User: The target is a DUF3800 domain-containing protein from Actinomycetes.

Target sequence: MTARHIYVDETKPRSSYVVVASVHGADDVQALRQVVRRLLLPGQRYLHMKDESEGRKREIAAEIVAAQVQANVYVAGKRYRTNNERRAKCLEALVEHHASGPETLLIIDRDDTLVSFDNQQLIEFTRRAGCRGTLRYEHRSDKTELLLGIPDAIAWCWGKGGSWRQLIRPAITGVYEL

Starting binder: VRRRYSAFFAAVYRDPEFLELFPSSSPLVRRAYVEIARSGGRDAAAIFADPRLSREERRVLLAMYLIFLRYERRAQ

This is the structural model for those sequences.
Amino acid sequence: MTARHIYVDETKPRSSYVVVASVHGADDVQALRQVVRRLLLPGQRYLHMKDESEGRKREIAAEIVAAQVQANVYVAGKRYRTNNERRAKCLEALVEHHASGPETLLIIDRDDTLVSFDNQQLIEFTRRAGCRGTLRYEHRSDKTELLLGIPDAIAWCWGKGGSWRQLIRPAITGVYEL
Amino acid sequence: VRRRYSAFFAAVYRDPEFLELFPSSSPLVRRAYVEIARSGGRDAAAIFADPRLSREERRVLLAMYLIFLRYERRAQ
Repeated sequence: MTARHIYVDETKPRSSYVVVASVHGADDVQALRQVVRRLLLPGQRYLHMKDESEGRKREIAAEIVAAQVQANVYVAGKRYRTNNERRAKCLEALVEHHASGPETLLIIDRDDTLVSFDNQQLIEFTRRAGCRGTLRYEHRSDKTELLLGIPDAIAWCWGKGGSWRQLIRPAITGVYEL
Repeated sequence: VRRRYSAFFAAVYRDPEFLELFPSSSPLVRRAYVEIARSGGRDAAAIFADPRLSREERRVLLAMYLIFLRYERRAQ
């Protein structure tokens, strides 16, 4: 029985790489899906922040905050040579932070160009952290996993900065510079 | 509901006073405000009457609701 669900997305603001992980107990996931469903426009199947009007983006961010979402932000910058290296550092930190906790399902927003890379890295990270038996990971699309809209929105707001970061700030539990 | 997607919602959430109040308010106040905004103000009286809100929480909620009304008035 998976006790913790973590939904992951990334953004690449100006020379840095940011991974956002929203962290939920299994009991909270269904209520949060209902929050997301209420935000969908008639005929809309999923939330993708980039495709929303400014007013919608702000409403989505406020609803996430009001739902008491908790997320961690992992930042990897110029000290790393490539975006793949930055991504790997973020995923490593994410695994280490959640290695000793309850049984966990990590759900990563699918990018087909990164699935093989992510899987190779996560095999090694879970082995090193001693959580291969307790932390599982999958790649899903936002079309099939509504809750990927949550880290998507947080990542967009964080990456945009300014008033957007001010608005989303209560949902951010920690910021980890790597 | 009819105003949740309007340009004035974008303006409210950009307002510097709103951005000072909303993220720093309690979880109960943030939920209350979002419910008022979702109803376009129709549910405001019932939400302000919630006995779970402290006096201070009502003050903060009122401040945000007055910002909402200011932008609504300008849109008319």

Advisor: Every structure and outcome here is predicted, and none comes from measurement.

User: What happens with binder replacements R to K at position 4, P to V at 27 and R to K at 31?

Advisor: Predicted affinity falls sharply. Originally, binder P27 rests against target Q68, and binder R31 pairs with target E63 and touches A66. The mutant cannot be placed reliably, although both lysines keep the positive charge.

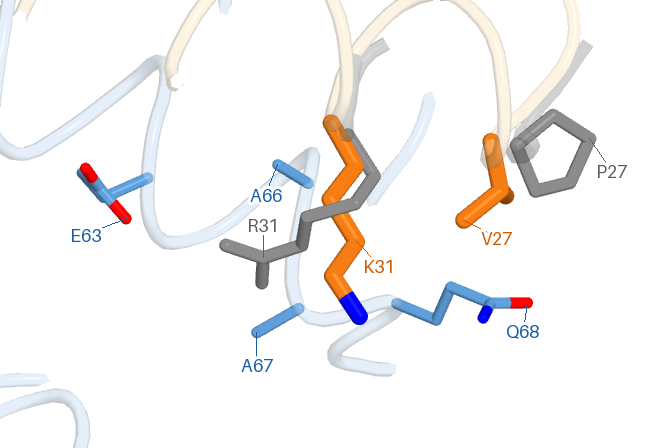
R to K at position 31 and P to V at 27, old side chains gray and new orange, with target E63, A66 and Q68 blue. Dashes in these pictures mark polar contacts in a single prediction; the description keeps to bonds found in a majority of the models.

User: What about Y to F at position 5, L to F at 19 and R to V at 31?

Advisor: A large predicted loss. Binder Y5 lies against target L41 and R56, and binder L19 against target S163, Q166 and L167. Valine cannot keep the salt bridge to target E63, but any of the three replacements could be responsible.

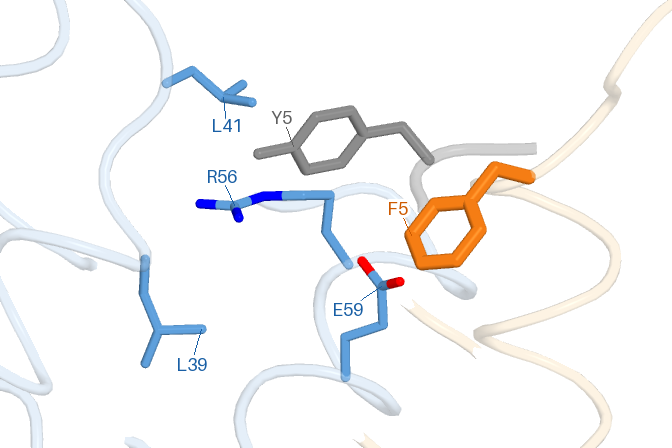
Y to F at position 5, near target L41 and R56.

User: And F to W at position 22?

Advisor: Predicted affinity is much lower. F22, in the binder's second helix, nestles against target A62, V65 and L167. The larger indole probably does not fit this hydrophobic patch.

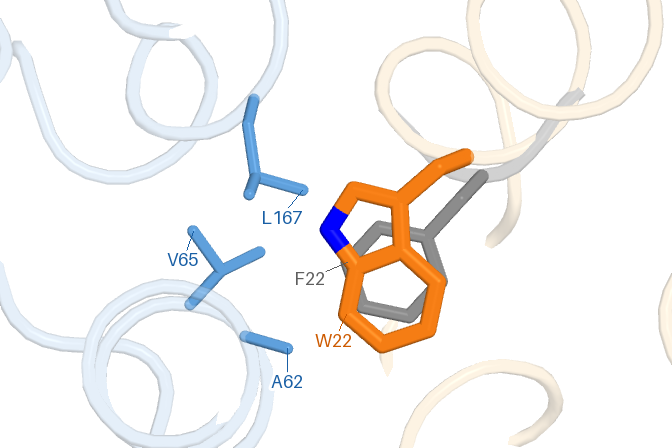
F to W at position 22, with target A62, V65 and L167.

User: Y to F at position 5, L to I at 19 and P to H at 27?

Advisor: This is predicted to be very damaging. It removes a hydroxyl near target R56, moves a side-chain branch beside target L167 and puts an imidazole by target Q68. No dependable pose emerges, and the effects cannot be separated.

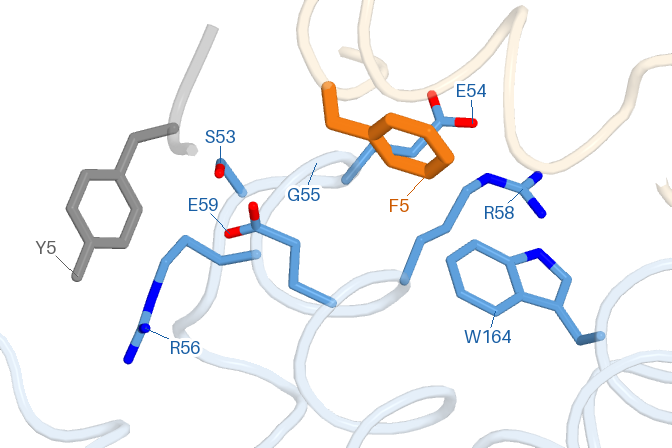
Y to F at position 5, beside target R56 and E59.

User: F to Y at position 9, R to Q at 14 and L to F at 19?

Advisor: Predicted affinity falls steeply. Binder F9 has no stable contact, while binder R14 forms a salt bridge with target E54 that glutamine cannot. Phenylalanine might also crowd target Q166 and L167.

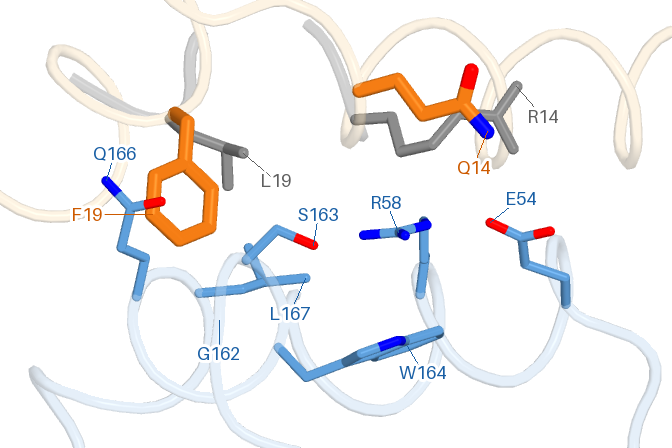
L to F at position 19 and R to Q at 14, with target E54, R58 and L167.

User: R to Y at position 2?

Advisor: It is predicted to be tolerated, with no real change, and is not kept. Neither side chain holds a contact with the target from this loop.

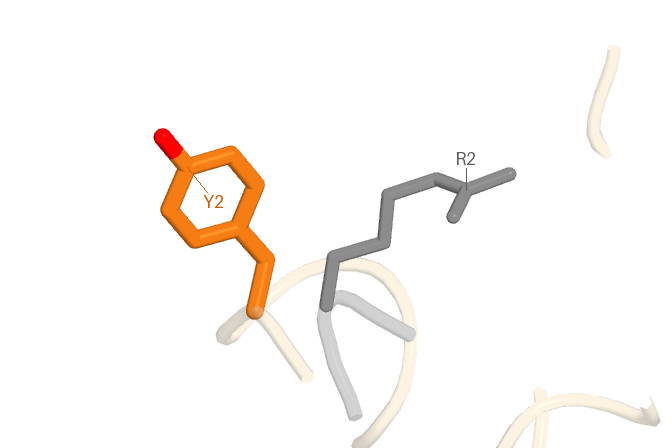
R to Y at position 2, with no target residue nearby.

User: R to K at position 30?

Advisor: The predicted loss is large. R30, in the binder's third helix, lies against target V65 and P170. Since lysine preserves the charge, arginine's reach and flat end probably matter.

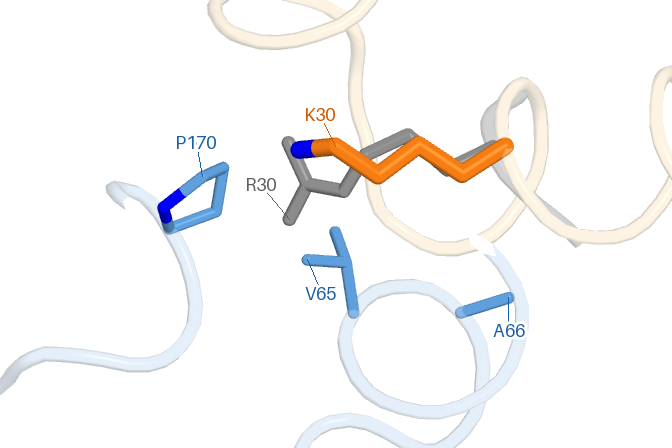
R to K at position 30, with target V65 and P170.

User: F to W at position 9, Y to F at 71 and E to R at 72?

Advisor: Predicted affinity is far lower. None of the original residues, in binder helices one and five, touches the target consistently, so contacts do not explain this.

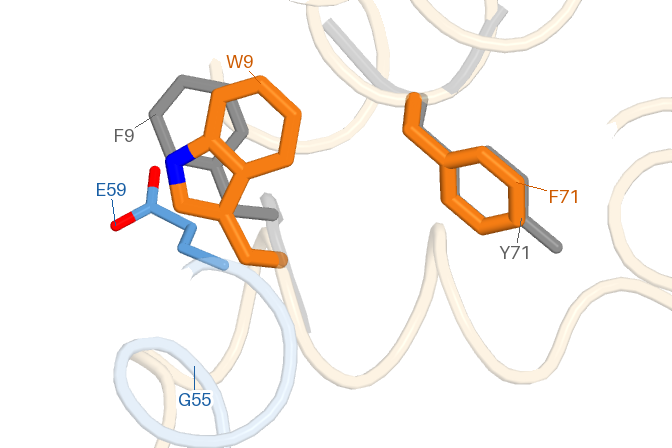
F to W at position 9 and Y to F at 71, with target G55 and E59.

User: R to E at position 14?

Advisor: This is predicted to be severely damaging. Binder R14 pairs with target E54 but also lies against positively charged target R58. Glutamate could complement R58, yet repulsion from E54 may outweigh that.

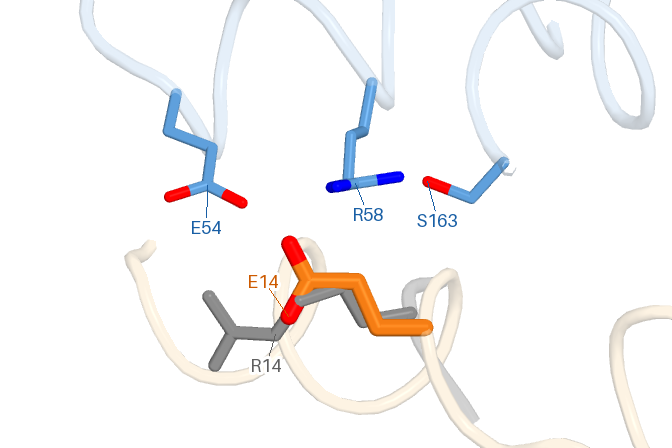
R to E at position 14, near target E54 and R58.

User: R to A at position 14?

Advisor: Predicted affinity rises, making this the best design so far. Alanine gives up the bridge to target E54 and only grazes R58. Meanwhile, binder S6 gains a hydrogen bond to target S53, and binder F9 meets target G55. A small, neutral residue may let the first helix settle without opposing either charge.

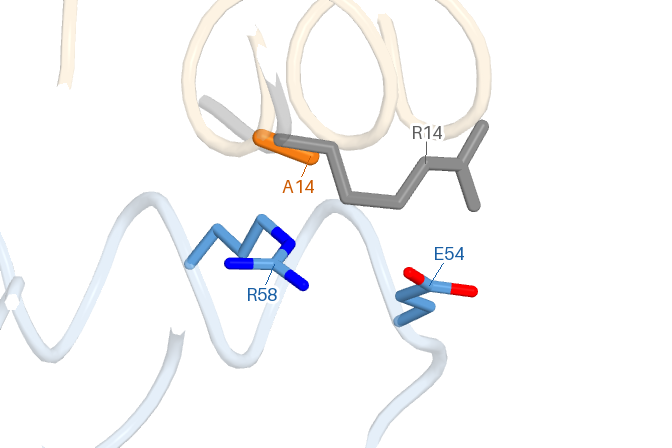
R to A at position 14, near target E54 and R58.

User: With A14 carried forward, what does F to W at position 22 do?

Advisor: Predicted affinity again falls sharply. Phenylalanine's packing against target A62, V65 and L167 gives way to an uncertain placement, which again suggests limited room.

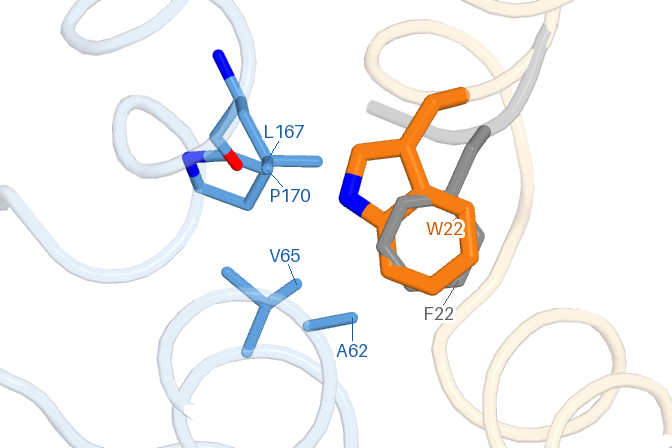
F to W at position 22, with target A62, V65, L167 and P170.

User: A to E at position 14, P to A at 23 and M to L at 64?

Advisor: A large predicted loss follows. Binder P23 touches target P170, while binder M64 has no lasting contact. Glutamate near target E54 is a plausible cause, given its earlier result, but is not isolated here.

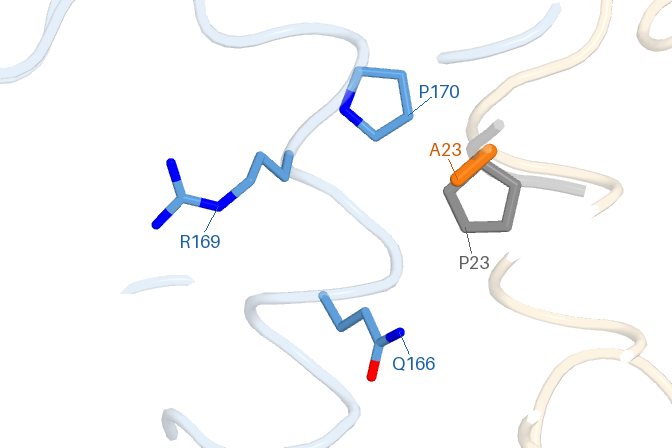
P to A at position 23, with target Q166, R169 and P170.

User: A to S at position 10, Y to W at 13 and L to I at 19?

Advisor: Predicted affinity is much lower. Binder A10 touches target E54, and binder Y13 covers target R58, E59 and A62. Binder Y13 and L19 also make backbone hydrogen bonds to target R58 and Q166, respectively. The new shapes may disturb this close fit.

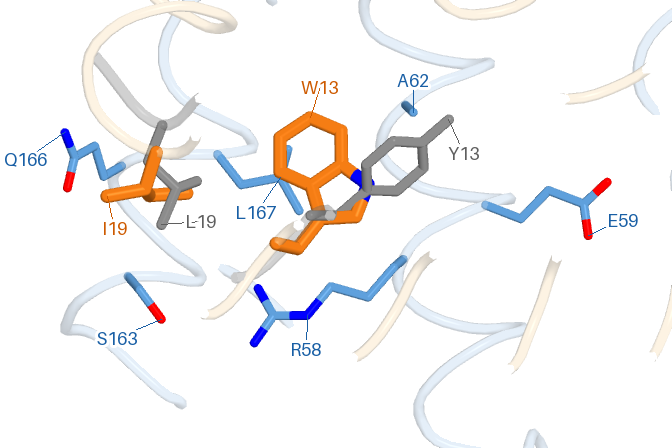
Y to W at position 13 and L to I at 19, with target R58, A62 and Q166.

User: R to P at position 4, F to M at 9 and P to G at 23?

Advisor: A large predicted gain makes this the best design so far, and all three are kept. Binder position 4 loses its hydrogen bond to target R38's backbone and its salt bridge to E59, but escapes the like charge of target R56. Binder M9 drops phenylalanine's contacts with target G55 and E59, and binder G23 scarcely reaches target P170.

The binder shifts: its R2 now pairs with target E59, its Y5 rests on that glutamate, and its Y13 reaches target L167. The hydrogen bonds to target S53 and R58 disappear, as does packing on E54. The new seating may explain the gain, but no single replacement can be credited.

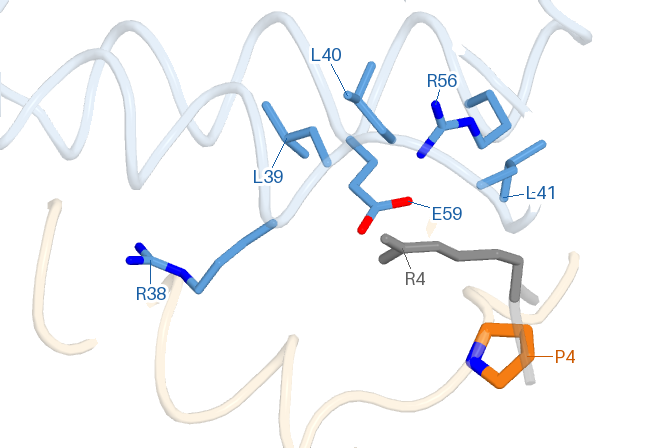
R to P at position 4, with target R38, L41, R56 and E59.

User: R to M at position 2, A to G at 10 and R to P at 38?

Advisor: Together they are predicted to be highly damaging. Binder R2 and R38 form salt bridges with target E59 and E63, which neither new residue can make, and binder A10 leans on target R58. Glycine and proline may also destabilize their helices.

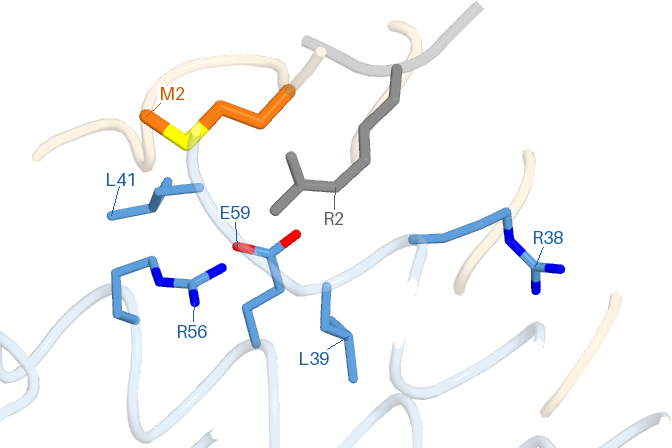
R to M at position 2, near target R56 and E59.

User: V to Q at position 1?

Advisor: Predicted affinity is essentially unchanged, and the replacement is not kept. Neither residue engages the target steadily. Binder F22 regains target A62, while binder R2 and Y5 lose their contacts with target E59.

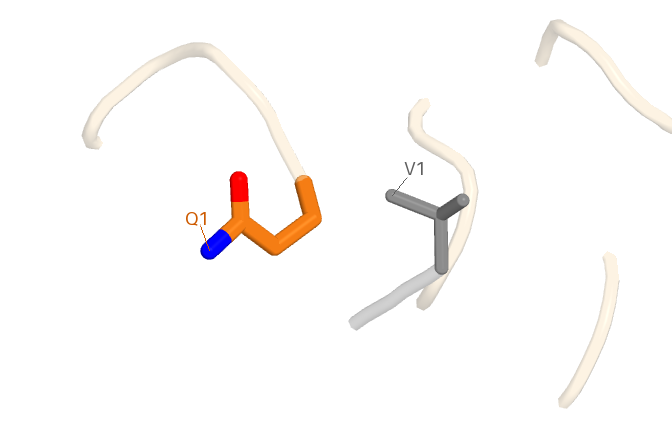
V to Q at position 1, with no target residue nearby.

User: Which design is best overall, and what does this target want?

Advisor: The best carries P4, M9, A14 and G23, with much higher predicted affinity than the start: VRRPYSAFMAAVYADPEFLELFGSSSPLVRRAYVEIARSGGRDAAAIFADPRLSREERRVLLAMYLIFLRYERRAQ

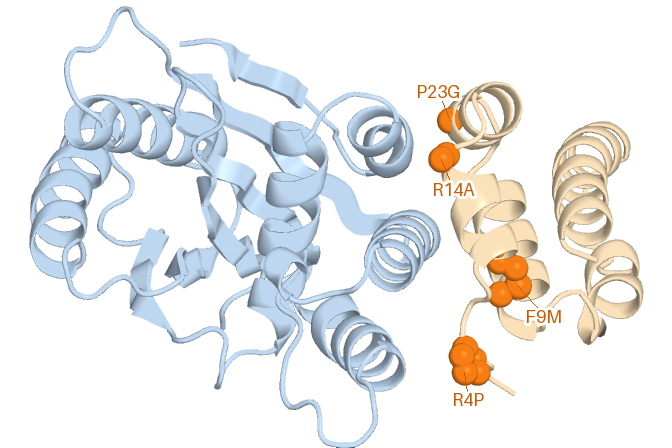
The final complex, target pale blue and binder pale orange, with changed side chains as orange spheres.

The predictions favor a closely fitted hydrophobic center: binder Y13, L19 and F22 around target L167, and binder V34 on target A62, E63 and A66. Beside it, binder P27 meets target Q68, and arginine is preferred to lysine at 30, against target P170. Binder R38 and R2 complement target E63 and E59, though the latter bridge appears dispensable.

They also favor small, neutral alanine at binder position 14, and P4, M9 and G23 as a set. They argue most clearly against tryptophan at 22, lysine at 30 and glutamate at 14. Replacements at 13, 19, 27 and 38 look risky too, but that evidence comes only from combined mutants.